# Nonpolar Patches Among Charges: A Nanobody Against a Fungal Protein Disulfide-Isomerase

A surface that mixes nonpolar side chains with acids, bases and exposed backbone poses a problem of balance: a binder must cover the hydrocarbon without stranding polar groups away from water. Protein disulfide-isomerase from Aspergillaceae, represented here by what may be a single domain, presented such a site. All structures and binding effects were computed, not measured.

Target sequence: MLAPKFEAAAAELKNDKIPLVKVDCTREGRLCDDFDIRAYPTLKVFRGLESHEPYDGSQQTESIISYMIDESISTGAGALYYQSYD

Starting nanobody: QVQLQESGGGLVQAGGSLRLSCAASGSNIRVLIMGWYRQAPGKEREFVATITENGGTDYADSVKGRFTISRDNAKNTVYLQMNSLKPEDTAVYYCAVLAVDADDDEYLSFYWGQGTQVTVSS

Folding the sequences together gives this model.
Amino acid sequence: MLAPKFEAAAAELKNDKIPLVKVDCTREGRLCDDFDIRAYPTLKVFRGLESHEPYDGSQQTESIISYMIDESISTGAGALYYQSYD
Amino acid sequence: QVQLQESGGGLVQAGGSLRLSCAASGSNIRVLIMGWYRQAPGKEREFVATITENGGTDYADSVKGRFTISRDNAKNTVYLQMNSLKPEDTAVYYCAVLAVDADDDEYLSFYWGQGTQVTVSS
């Protein structure tokens, strides 16, 4: 249920150039292992190669949008949605 | 597919400077995050610096004040200006890039450079 809400937030924030993107851990397994991703889905806020923190807000589209606007203004942050199919 | 071309490494005396470059090329890409890691012989890979698309930067404590990261978004190129170099900065420096397809920006891909050697002699 989080995936459609994240996708809607990503579409809304595209014009603001705030990156909300997915990571497919079945294809990027080494990346996901290096960042210690143990559960799916996992939503993190990132500010660079080494700065990523759990998203702690409500998992509703509007809450994701509001949070990421505030974080992007202050830090230039984006969001990563880690997933694994199968 | 993104290809990375690193340059600027070499041998330099302590106190000297080098500037590393890494150009990311590929059709129709948007580069979100660029940065550098380094690995010295017998040590684990170490984060050095990162820069976001909007220009936000972060540095490892060991290089703060000496290294400056920058990027040219039009060229998808990241630079690392390394000043006041010390022997302990000796390592292979790897460019790292997180990018999406500009037309299908749903999924992130991670790319590594081949590495460029930096050697700082005392």

Residues are numbered sequentially along each chain, not by an antibody scheme. Substitutions always refer to the binder, and each trial modified the current lead, initially the starting nanobody.

In the starting model, the binder's third complementarity-determining loop (CDR3) ran along the target's V21–K22 strand. CDR1, CDR2 and the framework gathered around the target loop bearing L49.

## The K22 strand and the L49 loop

Trial 1 combined M34→I, T50→P, Y107→G and L108→M. M34 grazed target L49, and T50 hydrogen-bonded to that residue's backbone. Y107 lay against target K22 and D24, while L108 covered target V21, V23 and L80 and paired its backbone with K22. The bottom line was much poorer predicted binding. No reliable pose emerged. Proline lacks threonine's hydroxyl and glycine offers no packing surface, but neither could be blamed individually.

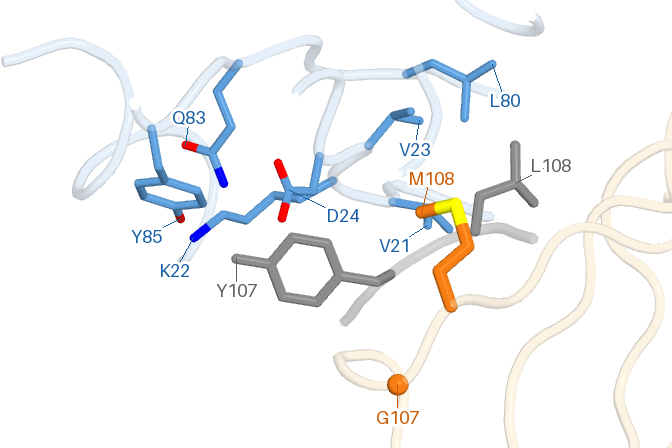
Binder L108→M and Y107→G near target V21, K22, V23 and D24, with old side chains gray, new ones orange and target residues blue. Dashes in these pictures mark polar contacts in a single prediction; only those that persist from model to model count as bonds in the text.

Trial 2 made T50→I, E53→W, Y107→Q and L108→M, revisiting three of those positions and adding E53, which had no lasting contact. Relative to the current lead, the variant was predicted to bind far worse. Its placement was uncertain, perhaps because a hydroxyl and an aromatic ring again disappeared together.

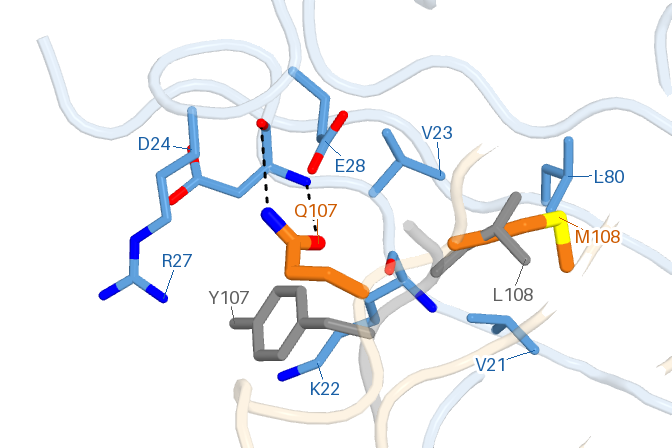
Binder L108→M and Y107→Q near target V21, K22, V23 and D24.

Trial 3 introduced L32→Y, T50→I, V100→A and S109→G. L32 rested on target P19 and V21, V100 also met V21, T50 held the L49 loop, and S109 brushed target E28. Against the target, this form performed far worse than the current lead in the prediction. Without a dependable pose, disturbed packing around V21 was only one possible cause.

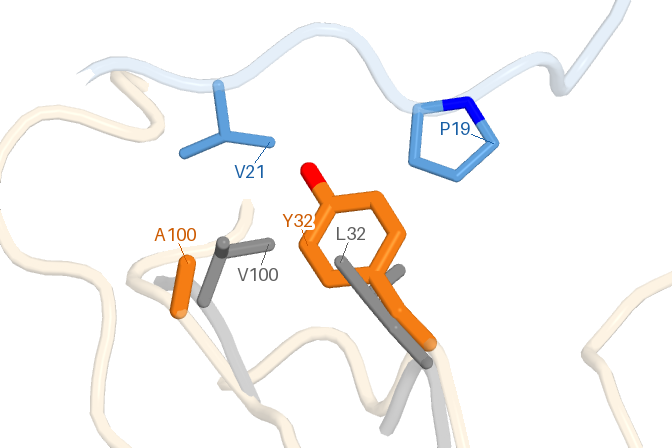
Binder L32→Y and V100→A beside target P19 and V21.

## The L31 helix and its neighbors

Trial 4 changed only F110→E, replacing a CDR3 ring that lay on target L31. The variant's modelled grip was tighter than before, and it became the current lead. E110 still touched L31 and formed a backbone-mediated hydrogen bond with target E28, which binder S109 now also bonded. These polar links may have outweighed both the new acid's proximity to target D34 and the loss of binder E106's salt bridge to target K22.

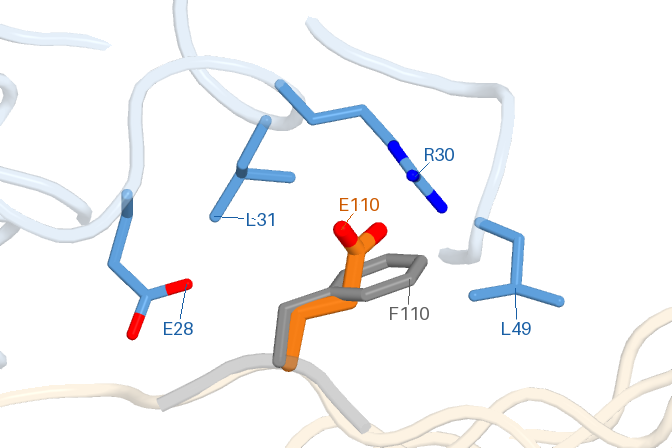
Binder F110→E among target E28, R30 and L31.

Trial 5 brought L32→V, G35→L and L108→Q. L32 touched target P19, G35 skimmed target L49, and L108 occupied the patch around target V21 and V23. Predicted affinity weakened sharply. The complex could not be modelled with confidence, though an amide would plausibly suit that nonpolar patch poorly.

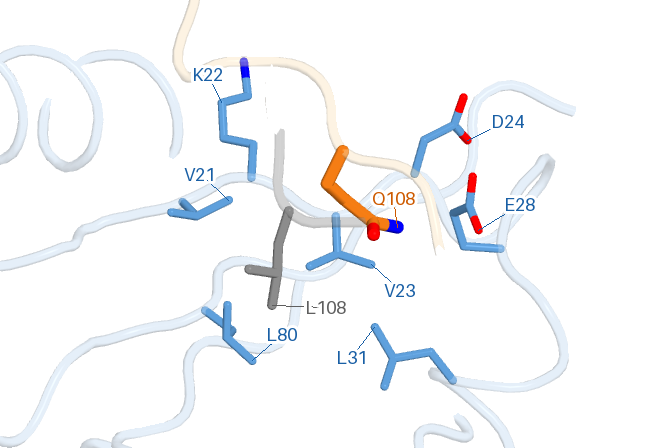
Binder L108→Q near target V21, K22, V23 and L80.

## The R47 loop and the strand edge

Trial 6 comprised I33→V, T52→V and A96→H. I33 lay across target F46, G48 and L49, T52 lightly met target R47, G48, T75 and G76, and A96 touched L49. The net result was improved predicted binding, and this became the current lead. V33 and V52 both packed against R47, V52 also reached G76, and H96 and binder W112 met L49, although T50 lost its hydrogen bond. The valines may have suited the hydrocarbon stem of the arginine, but no substitution was isolated.

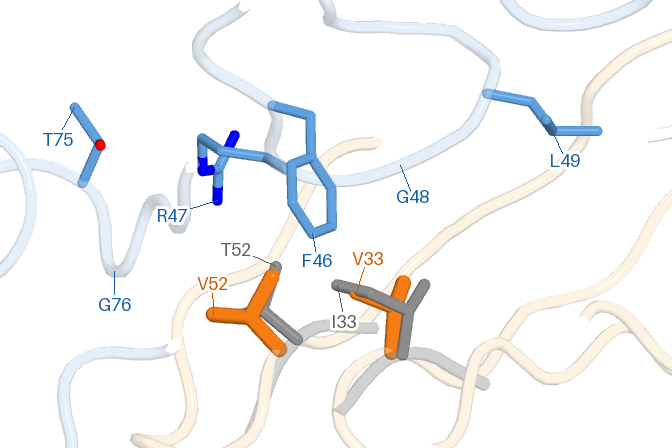
Binder I33→V and T52→V around target F46, R47, G48, L49 and G76.

Trial 7 made D58→P, Y107→P and L108→I. D58 grazed target R47, Y107 spanned target K22 through D24, and L108 contacted target V21, V23 and L31. Compared with the current lead, binding was expected to be much worse. No trustworthy pose resulted. A rigid proline followed by a branched isoleucine might have distorted the backbone that paired with K22.

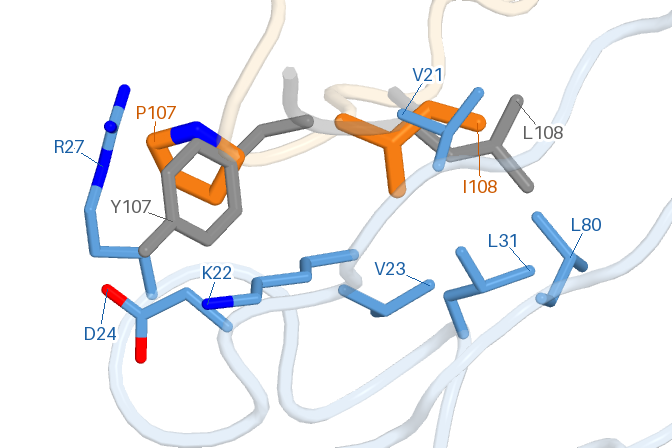
Binder L108→I and Y107→P along target V21, K22, V23 and D24.

Trial 8 restored starting residues through V33→I, V52→T and E110→F, removing the valines on target R47 and the acid on target L31. This form fared far worse than the current lead in the calculation. I33 returned to target F46, G48 and L49, and F110 covered target V23, E28 and L31, but binder L98 left target F35 and L108 left L31. Since H96 remained, histidine alone evidently could not sustain the earlier predicted gains.

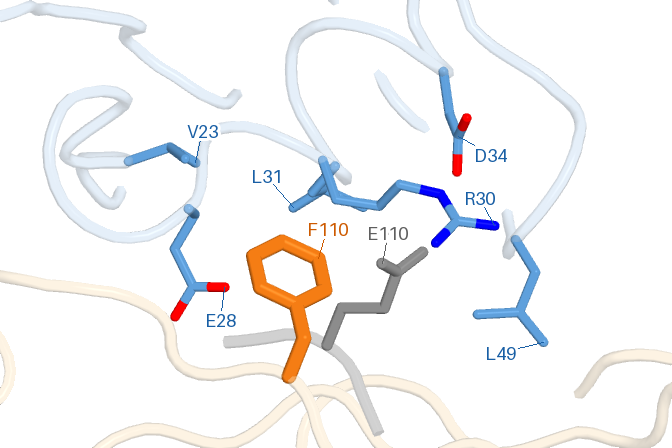
Binder E110→F near target V23, E28, L31 and D34.

## The flanks of the nonpolar patch

Trial 9 combined R30→K, T57→L and Y107→R. Binder R30 hydrogen-bonded to the backbone of target K17, T57 barely reached target R47, and Y107 covered target K22 through D24. The predicted grip was far looser than before. Neither K30 nor L57 kept a stable contact, and R107 sat near target R27. A lost hydrogen bond, lost aromatic packing and charge repulsion could each have contributed.

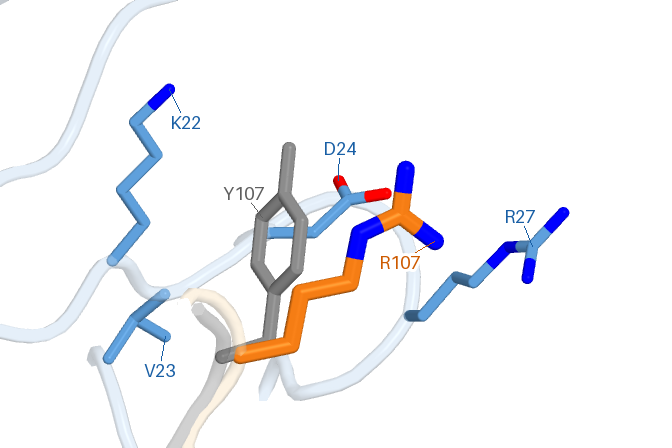
Binder Y107→R near target K22, V23, D24 and R27.

Trial 10 introduced G56→E, D58→F and L108→Y. G56 had no regular partner, D58 skirted target R47, and L108 sat among target V21, V23 and L31. Computed affinity fell steeply. The pose was unresolved, leaving crowding by the larger tyrosine as a conjecture.

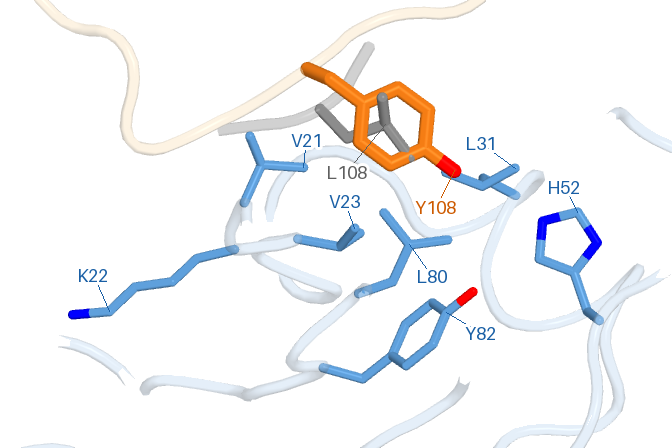
Binder L108→Y among target V21, V23, L31 and L80.

Trial 11 made L32→R, V33→G, G56→L and L108→I. The two CDR1 residues had touched target P19 and R47, respectively, G56 was free, and L108 filled its usual patch. The outcome was much poorer predicted binding. No convincing arrangement was found, possibly because nonpolar contacts were altered in two loops at once.

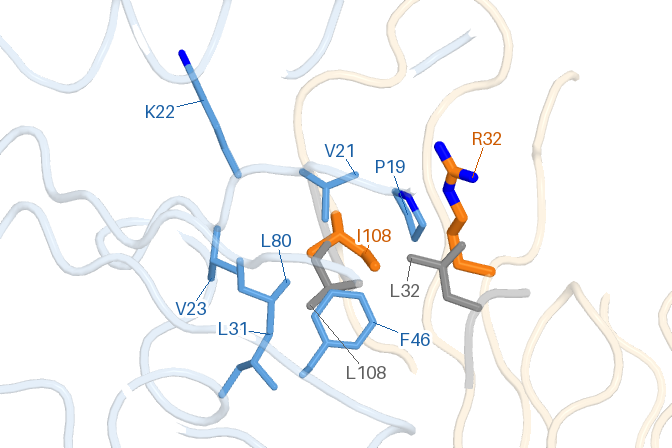
Binder L108→I and L32→R near target P19, V21, V23 and L31.

## The charged rim

Trial 12 changed only E106→Q. In the current lead, E106 formed both a backbone hydrogen bond and a salt bridge with target K22. Relative to that lead, the variant was predicted to bind worse. Q106 retained the backbone bond but lost the ion pair, while binder L98 slipped from target F35 and Y107 from target V23. The charge therefore seemed useful in this setting.

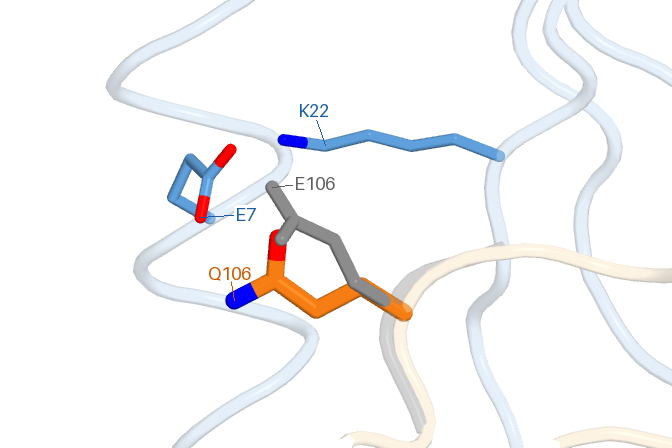
Binder E106→Q beside target E7 and K22.

Trial 13 comprised V33→H, G56→Y, L98→Y and E110→K. V33 met target R47, G56 had no partner, L98 lay on target F35 and F46, and E110 touched target L31 near D34. The modelled performance was far below the current lead's. No credible pose formed. Lysine might have complemented D34, but any benefit was invisible alongside three bulkier residues.

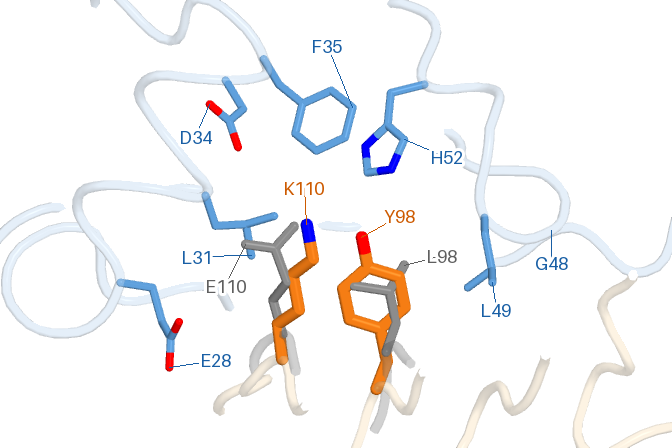
Binder L98→Y and E110→K near target L31, D34, F35 and L49.

Trial 14 brought L32→D, G56→S and D58→Y, at positions that respectively rested on target P19, made no contact and grazed target R47. The computed grip loosened greatly. Y58 packed against target R47 and G48 and bonded to the backbone of T75, while S56 brushed G76. However, D32 only skimmed target V21, and binder R30 lost target K17. Placing an acid at a nonpolar contact may have cost more than CDR2 gained.

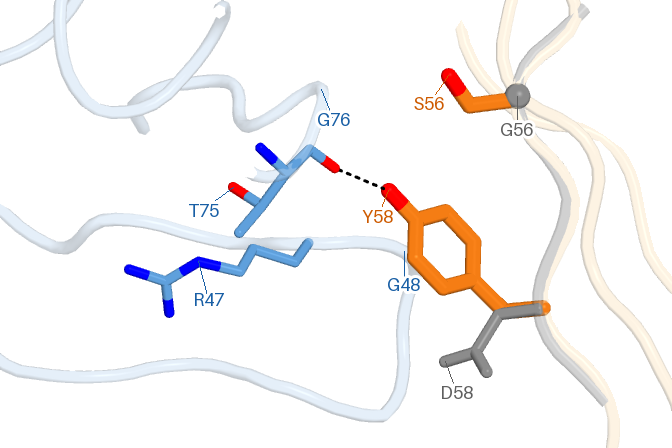
Binder D58→Y and G56→S near target R47, G48, T75 and G76, with the old binder laid onto the new pose.

Trial 15 made V52→A, L98→E, E106→R and Y107→K. V52 touched target R47 and G76, L98 covered target F35 and F46, and E106 and Y107 engaged the K22 strand. Predicted affinity was greatly reduced. The binder shifted: R106 formed a salt bridge with target E7, A52 moved onto target G48 and L49, E98 met target L31, and K107 scarcely touched the strand. The new ion pair apparently could not repay the disrupted packing.

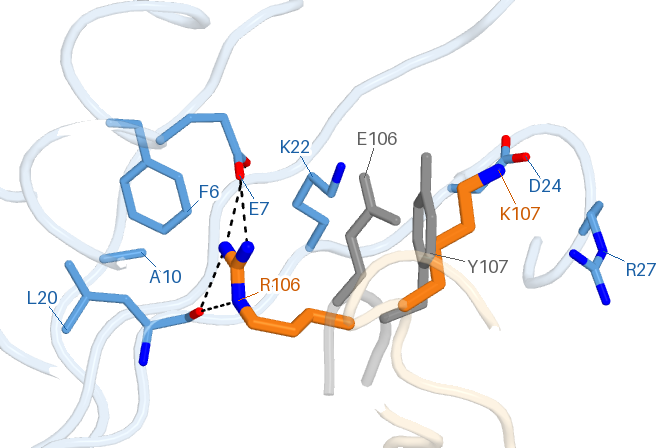
Binder E106→R and Y107→K near target E7, L20, K22 and D24.

## The V21 patch and the G76 edge

Trial 16 changed only L108→T, shortening the side chain that lay on target V21, V23 and L31. The result was poorer predicted binding. T108 kept V21 and the backbone bond to target K22 but no longer reached V23 or L31. Leucine's nonpolar reach thus seemed to matter beyond the backbone pairing.

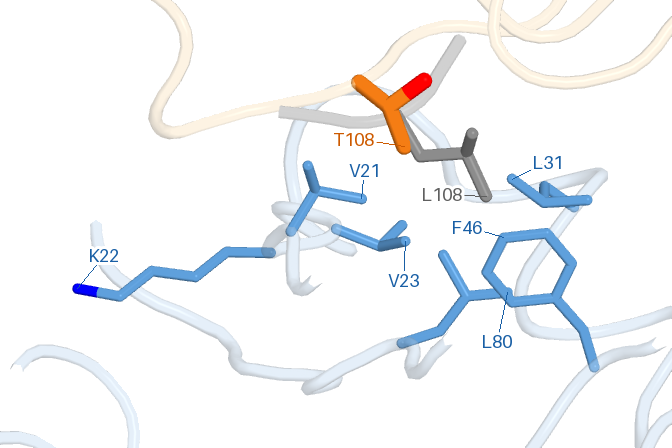
Binder L108→T near target V21, K22, V23 and L31.

Trial 17 changed only V52→E, where valine had packed against target R47 and G76. Compared with the current lead, the variant was expected to bind far worse. E52 lay against target R47 and G48 and bonded to the G48 backbone, but formed no salt bridge with the arginine. Binder L98 and L108 also left target F35 and L31, respectively. Partly burying an unpaired charge was a plausible penalty.

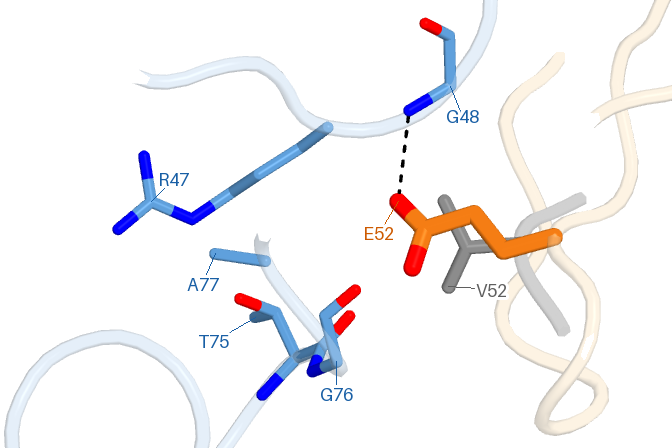
Binder V52→E among target R47, G48, T75 and G76.

Trial 18 combined N54→A, G56→N, H96→A and E106→Q. N54 brushed target S72 and G76, G56 lacked a partner, H96 touched target L49, and E106 paired with target K22. Against the target, this form was predicted to outperform the current lead, and it was retained. N56 packed on target T75, A54 grazed G76, and A96 kept L49. V33 regained target F46 and L49, while V52 left R47. Q106 held only the backbone bond, and since that substitution had been unfavorable alone, the other three probably compensated for it.

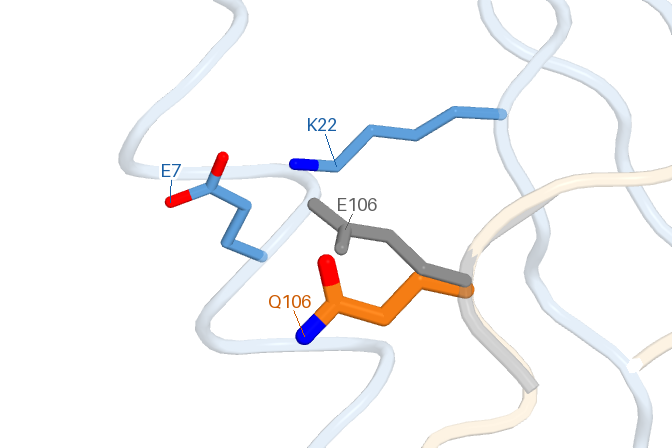
Binder E106→Q next to target E7 and K22.

## The assembled interface

The design from trial 18 was the best overall, with a confidently modelled interface and far better predicted binding than the start. It carried I33→V, T52→V, N54→A, G56→N, E106→Q and F110→E, with position 96 back at alanine.

Final nanobody: QVQLQESGGGLVQAGGSLRLSCAASGSNIRVLVMGWYRQAPGKEREFVATIVEAGNTDYADSVKGRFTISRDNAKNTVYLQMNSLKPEDTAVYYCAVLAVDADDDQYLSEYWGQGTQVTVSS

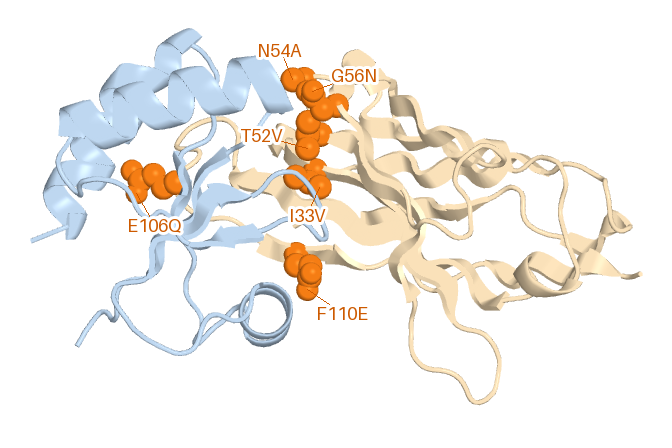
The final complex, with the target pale blue, the binder pale orange and side chains differing from the start as orange spheres.

## What the site asked of a binder

The predictions favored a CDR3 whose backbone paired with target K22 at positions 106 and 108, with leucine at 108 covering the nonpolar patch around target V21 and L31. Tyrosine at 107 and leucine at 98 supplied further packing, though both were varied only alongside other changes. Glutamate was preferred to phenylalanine at 110, where it and S109 bonded to target E28. The acid at 106 appeared helpful but dispensable.

Along the target's F46–L49 stretch and G76, the models favored compact side chains: valines at binder positions 33 and 52, threonine at 50 and alanine at 96. Binder R30 and L32 held the flank at target K17 and P19, and N56 reached target T75.

The predictions disfavored shortening L108 to threonine and placing an acid at 52. Less directly, they argued against charges at 32 and 98, and against proline, glycine or a base at 107. An added hydrogen bond or salt bridge generally did not pay when nonpolar packing was lost with it.